# Nanobody variants against Lactobacillus acylphosphatase

Target, acylphosphatase from Lactobacillus: METREIHVYGLVQGVGFRWCTQILAKKYFLKGWVKNESDGSVNILIQGKDYVLNKFIQELPAAQSPAARIDKIEQKQLTNVAPLTRFTVKY

Starting nanobody (VHH), numbered sequentially: QLQLVESGGGLVQAGGSMRLSCAASGSVNTFAEGWHRQAPGKQRELVAAIKSGAPYYDDSVKGRFTISRDNTKNTVYLQMNSLKVEDTAVYYCARAVFSGPSAPEYWGQGTQVTVSS

Co-folded model of the target and the binder:
Amino acid sequence: METREIHVYGLVQGVGFRWCTQILAKKYFLKGWVKNESDGSVNILIQGKDYVLNKFIQELPAAQSPAARIDKIEQKQLTNVAPLTRFTVKY
Amino acid sequence: QLQLVESGGGLVQAGGSMRLSCAASGSVNTFAEGWHRQAPGKQRELVAAIKSGAPYYDDSVKGRFTISRDNTKNTVYLQMNSLKVEDTAVYYCARAVFSGPSAPEYWGQGTQVTVSS
């Protein structure tokens, strides 16, 4: 089980991004959360098998509404993160 | 502008079935629509959604719940079978609507579903 934190920059707030991200997480049965950040970016945490996380990240841009524009994605692997049981919106 | 009205909730015995309806007032380009639920003391969670014609379900309801849409009535349904006490929650329908540079979200007022043992 792997955990990744993903920061997404661009026109990603107010464009249905968190909604589409939740749906994509359900498609892959991933646990984690998605959060709007005060700088206008979106932060995502996902847990699962490494190859599934790769698929999620690969599909993330295409899963969004046409109103969204992703300019940059930064990701990092996290260690010692407790297993999550659902995918939620974090505030 | 867009208003969503849920109906069909109520009290049901465990193992029973119930269908929720979400009628929308107004015609809009919907790109995602579905149902969320919130149990007492818990966060609201996505239960089922339709995006690009494909359904998506939370693990806890897959195989028991079915989401569908009647385009002629602009209504989304959630058919809930084999209900469990854990399904007790307020259910909210929601839509994300394409509006050019934005994708605003619209929410219903919620309908109570109570599953008794």
């Amino acid at each position: 089980m792997e955990t990744r934190e993903i920061h997404v920059y661009g026109l990603v707030q107010g464009v249905g991004f968190r909604w589409c991200t939740q749906i994509l997480a359900k498609k892959y049965f991933l646990k984690g959360w998605v959060k709007n950040e005060s700088d206008g970016s979106v932060n995502i945490l996902i847990q699962g098998k490494d190859y599934v996380l790769n698929k999620f990240i690969q599909e993330l841009p295409a899963a969004q509404s046409p109103a969204a524009r992703i300019d940059k994605i930064e990701q990092k692997q996290l260690t010692n993160v407790a297993p999550l049981t659902r995918f939620t919106v974090k505030y | 502008q867009l208003q969503l009205v849920e109906s069909g909730g109520g009290l049901v015995q465990a193992g029973g079935s119930m269908r929720l309806s979400c009628a929308a007032s107004g015609s809009v380009n919907t790109f995602a629509e579905g149902w969320h639920r919130q149990a007492p003391g818990k966060q609201r969670e996505l239960v089922a959604a339709i995006k690009s014609g494909a359904p998506y379900y939370d693990d806890s309801v897959k195989g028991r719940f079915t989401i569908s849409r009647d385009n002629t009535k602009n209504t989304v349904y959630l058919q809930m079978n084999s209900l469990k006490v854990e399904d007790t929650a307020v259910y909210y329908c929601a839509r994300a609507v394409f509006s050019g540079p934005s994708a605003p979200e619209y929410w219903g007022q919620g309908t109570q579903v109570t599953v008794s043992s």

All structures and outcomes here are computed predictions, and no binding has been measured.

Design 1. K51G/Y56F is inferior by the score to the starting nanobody, the first parent. In the parent's CDR2, Lys51 lies against target Cys20 and Ile23 and hydrogen-bonds to the Ala63 backbone, while Tyr56 meets target Ile23 and Lys27. The variant cannot be placed reliably. Glycine removes a whole side chain and phenylalanine only a hydroxyl, but their effects are not separated.

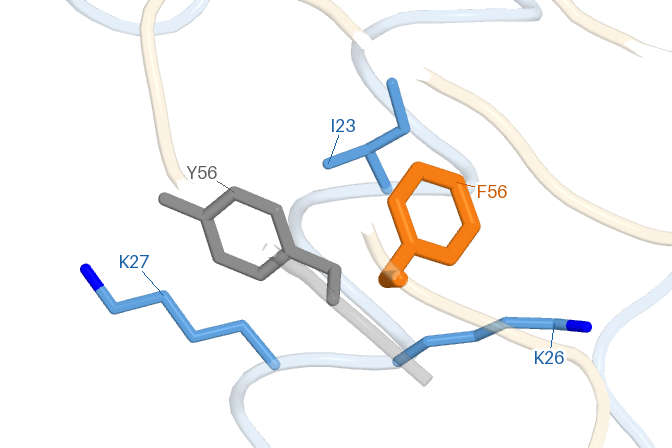
Y56F beside target Ile23, Lys26 and Lys27, with the old side chain gray, the new one orange and target residues blue. Dashes in these pictures mark polar contacts in a single prediction; only those that persist from model to model count as bonds in the text.

Design 2. A32Y/Y56V is far more likely to bind, by the model, and becomes the parent. In CDR1, Ala32 reaches only target Trp19, whereas Tyr32 spans Trp19 and Ile23, plausibly covering more of this hydrophobic helix face. Val56 only grazes Ile23 and leaves Lys27. Elsewhere, binder Arg44 gains target Tyr91, and binder Glu105 gains target Gly14 and a hydrogen bond to the Val15 backbone, while binder His36, Ala49 and Asp58 lose packing contacts. Neither substitution can be credited alone.

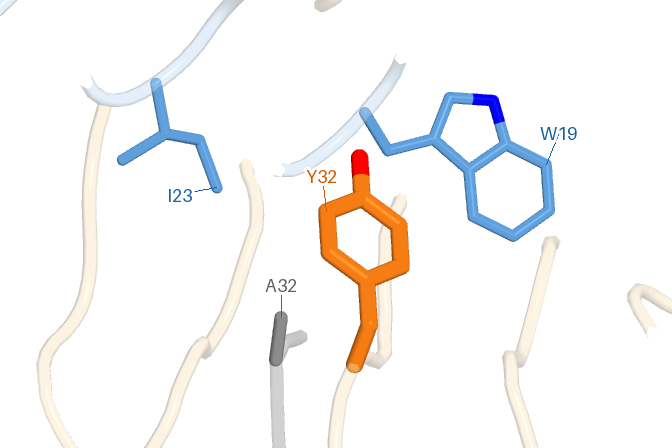
A32Y with target Trp19 and Ile23.

Design 3. S102I is far inferior by the score. Ser102 in CDR3 only brushes target Ala67, yet isoleucine leaves the complex without a dependable arrangement. So slight a contact does not explain the loss, though a branched, nonpolar side chain may disturb the loop.

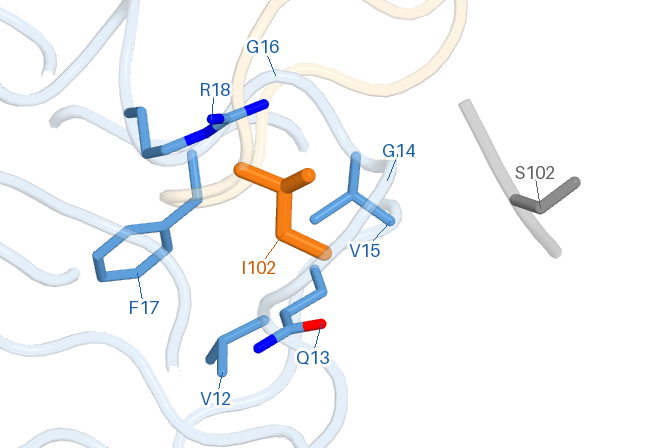
S102I laid onto the parent's pose, with target residues Val12 through Arg18.

Design 4. With F98N, the model makes binding much less likely. Phe98 in CDR3 rests on the target loop of Ser65, Pro66 and Ala67, and the asparagine variant has no well-defined pose. A small polar amide is probably a poor partner for the nonpolar proline ring.

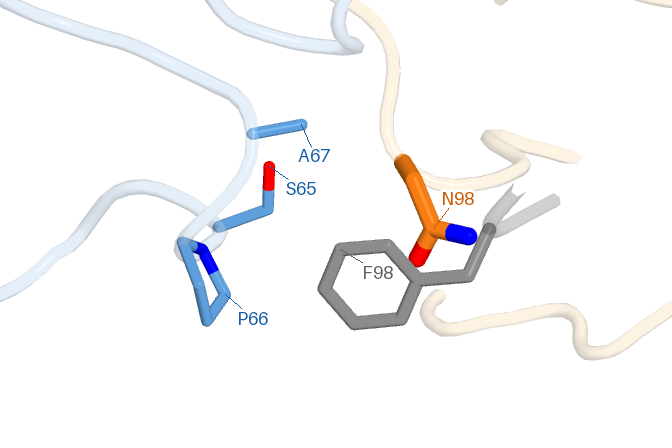
F98N laid onto the parent's pose, with target Ser65, Pro66 and Ala67.

Design 5. P104Y is far superior by the score and is carried forward. Proline and tyrosine alike only skim target Gly14 from this CDR3 position, and binder Asp58 loses its salt bridge to target Lys26, so the contacts do not account for the gain. Removing proline's backbone constraint may let the loop settle more favorably.

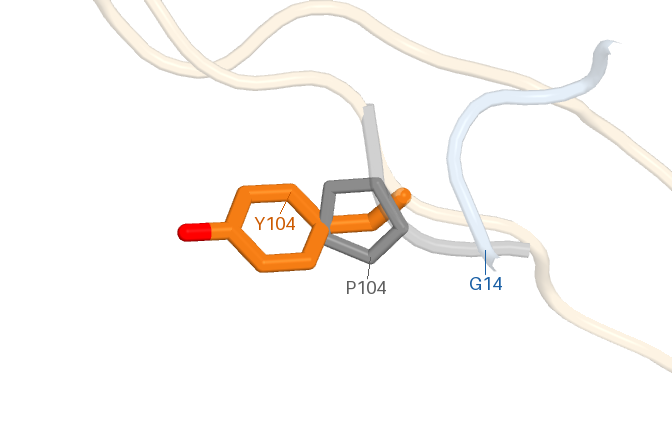
P104Y next to target Gly14.

Design 6. Y32G/F98Y is much less likely to bind than the new parent, by the model. Glycine gives up the ring that covers target Trp19 and Ile23, while tyrosine adds a hydroxyl to the ring facing the target's Pro66 loop. The resulting pose is uncertain, and either substitution could be responsible.

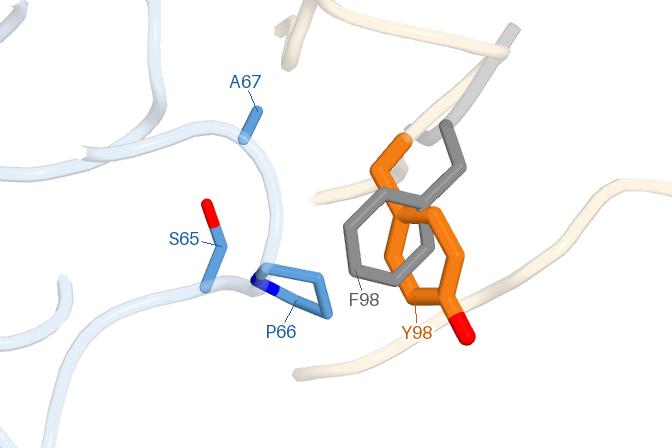
F98Y with target Ser65, Pro66 and Ala67.

Design 7. By the score, F31K is far inferior to the parent. Phe31 in CDR1 sits against target Gly16, Cys20 and Ser65, linking the helix to two loops. With lysine, no convincing complex is predicted, perhaps because a flexible, charged chain replaces a flat ring on an uncharged patch.

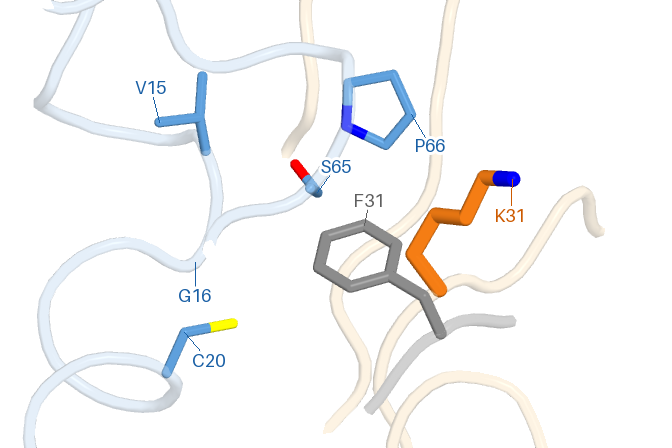
F31K among target Val15, Gly16, Cys20, Ser65 and Pro66.

Design 8. A94L makes binding far less likely, by the model. Ala94, at the base of CDR3, contacts target Trp19, and the leucine variant cannot be positioned with confidence. Both side chains are nonpolar, which suggests a problem of size: there may be room for little more than a methyl group.

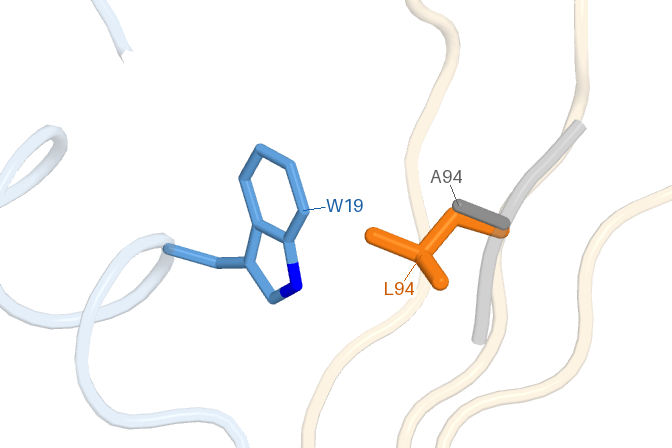
A94L beside target Trp19.

Design 9. V56Q is about level with the parent by the score, and valine stays. In this parent, Val56 contacts target Ile23 and Lys26. Gln56 keeps only Ile23, and binder Phe31 loses target Gly16. Position 56 seems to tolerate a polar end group, possibly because glutamine's methylenes can still lie against the isoleucine.

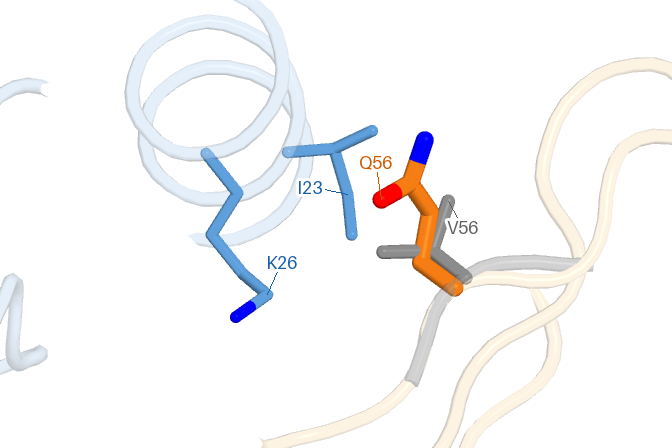
V56Q with target Ile23 and Lys26.

Design 10. Y32G/F98A is inferior by a wide margin on the score. Two binder rings go at once, one from target Trp19 and Ile23 and the other from the target's Pro66 loop, and no reliable pose remains. Lost nonpolar contact is a likely cause, although the share of each site is unknown.

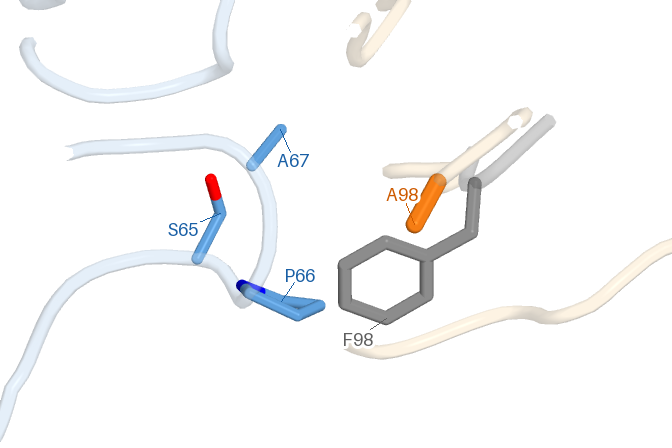
F98A with target Ser65, Pro66 and Ala67.

Design 11. The model rates F31N much less likely to bind. The Phe31 contacts with target Gly16, Cys20 and Ser65 again give way to an uncertain placement. Since neutral asparagine fares poorly just as lysine does, the missing hydrophobic ring is a better explanation than charge alone.

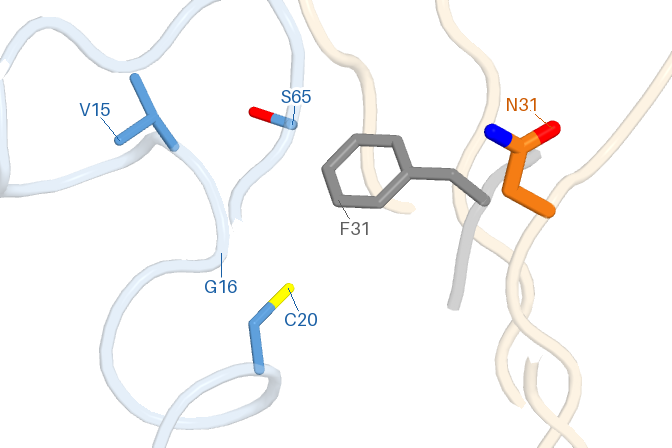
F31N among target Val15, Gly16, Cys20 and Ser65.

Design 12. Y32W/S102L is far inferior by the score. Tryptophan enlarges the ring facing target Trp19 and Ile23, leucine replaces the serine near target Ala67, and the complex is poorly defined. Because isoleucine at binder position 102 is harmful by itself in design 3, this result need not mean that tryptophan is too large for position 32.

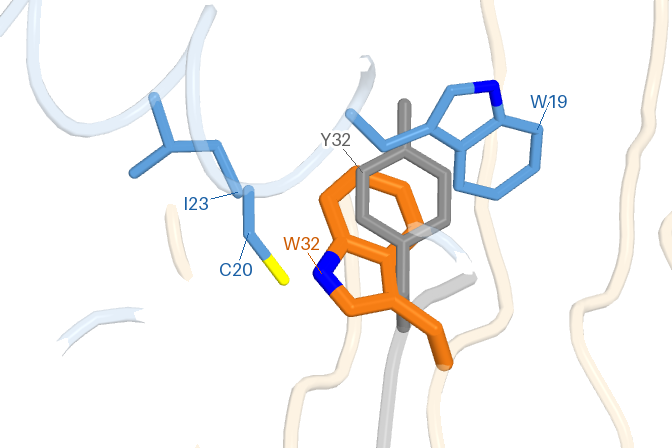
Y32W with target Trp19, Cys20 and Ile23.

Design 13. With Y32H/Y106T, binding is much less likely, by the model. Histidine offers target Trp19 and Ile23 a smaller, more polar ring, and threonine replaces a CDR3 tyrosine in marginal contact with Trp19. No trustworthy pose emerges. Both substitutions could weaken the packing around that tryptophan, but neither is tested alone.

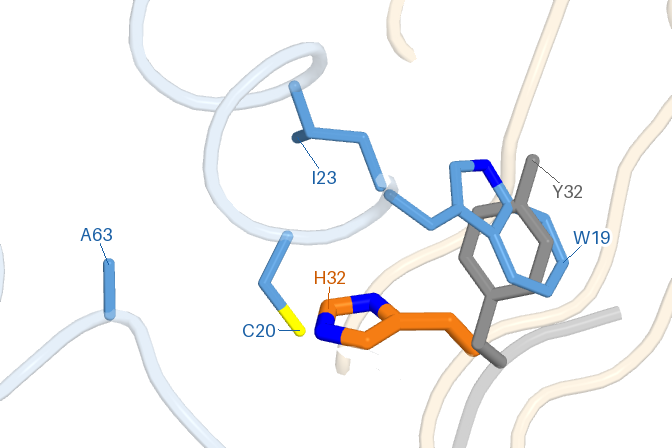
Y32H with target Trp19, Cys20, Ile23 and Ala63.

Design 14. Y32A/K51S is far inferior to the parent by the score. Ala32 hardly reaches target Trp19 and Ile23. Ser51 only grazes Ile23, losing target Cys20 and the hydrogen bond to Ala63. Binder His36, Ala49 and Val56 pick up target Trp19, Ile23 and Lys27 respectively, while binder Phe31, Arg44 and Glu105 each lose a contact. This partly reverses the shifts of design 2 and suggests that the two short side chains together cover the helix poorly.

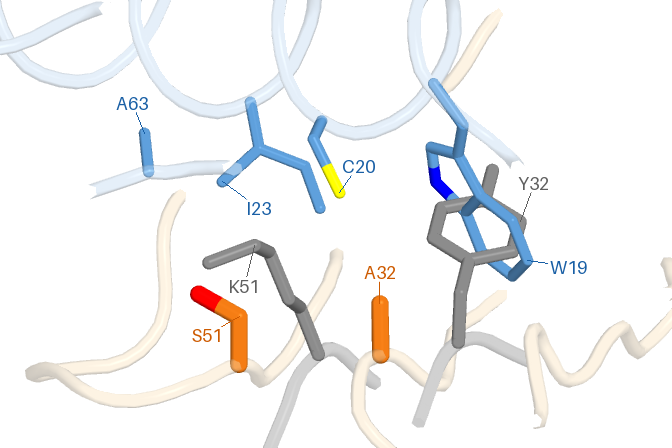
Y32A/K51S with target Trp19, Cys20, Ile23 and Ala63.

Design 15. By the model, Y32M/V56M is far less likely to bind. In the parent, Tyr32 meets target Trp19, Val56 meets target Lys26, and both touch Ile23. With two methionines the pose is unresolved. Hydrophobicity alone appears insufficient, and the more rigid shape of one or both parent residues may matter.

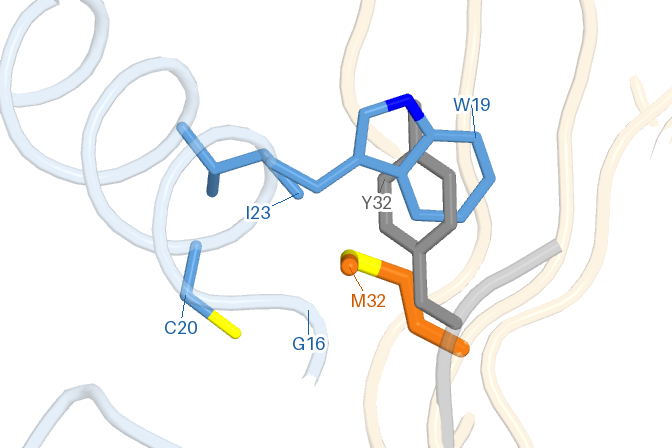
Y32M with target Gly16, Trp19, Cys20 and Ile23.

Design 16. F98L is superior by the score and is kept. Phe98 touches target Ser65, Pro66 and Ala67, whereas Leu98 rests on Pro66 alone, so the gain is not explained by added contacts. Leucine is close in size to the unfavorable asparagine of design 4, which suggests that nonpolar character matters here and an aromatic ring is unnecessary.

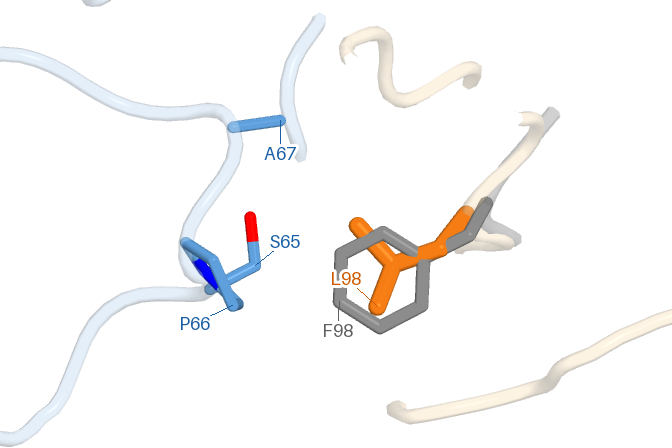
F98L with target Ser65, Pro66 and Ala67.

The best design overall is design 16, which carries A32Y/Y56V/F98L/P104Y. It is far superior to the start by the score, and its interface is predicted with confidence.

Final sequence: QLQLVESGGGLVQAGGSMRLSCAASGSVNTFYEGWHRQAPGKQRELVAAIKSGAPVYDDSVKGRFTISRDNTKNTVYLQMNSLKVEDTAVYYCARAVLSGPSAYEYWGQGTQVTVSS

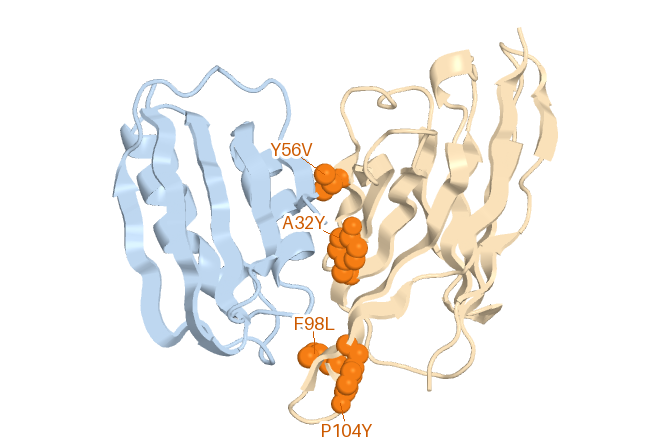
The final complex, with the target pale blue, the binder pale orange and side chains that differ from the start as orange spheres.

The predictions favor a binder that covers the target helix at Trp19, Cys20 and Ile23. On the binder, this means aromatic rings at Phe31 and Tyr32, a small Ala94 beside Trp19, and the long Lys51, which also reaches the target Ala63 backbone. The evidence for positions 32 and 51 comes only from paired substitutions. Position 98 does best with nonpolar leucine against target Pro66, tyrosine is preferred to proline at 104, and 56 accepts valine or glutamine.

Polar contacts, untested by substitution, complete the final model. Binder Glu105 pairs with target Arg18 and hydrogen-bonds to the Val15 and Gly16 backbone, while binder Glu45 and Asp58 form salt bridges with target Arg86.

The predictions disfavor polar replacements at binder positions 31 and 98, added aliphatic bulk at 94 or 102, and every tested combination that gives up Tyr32.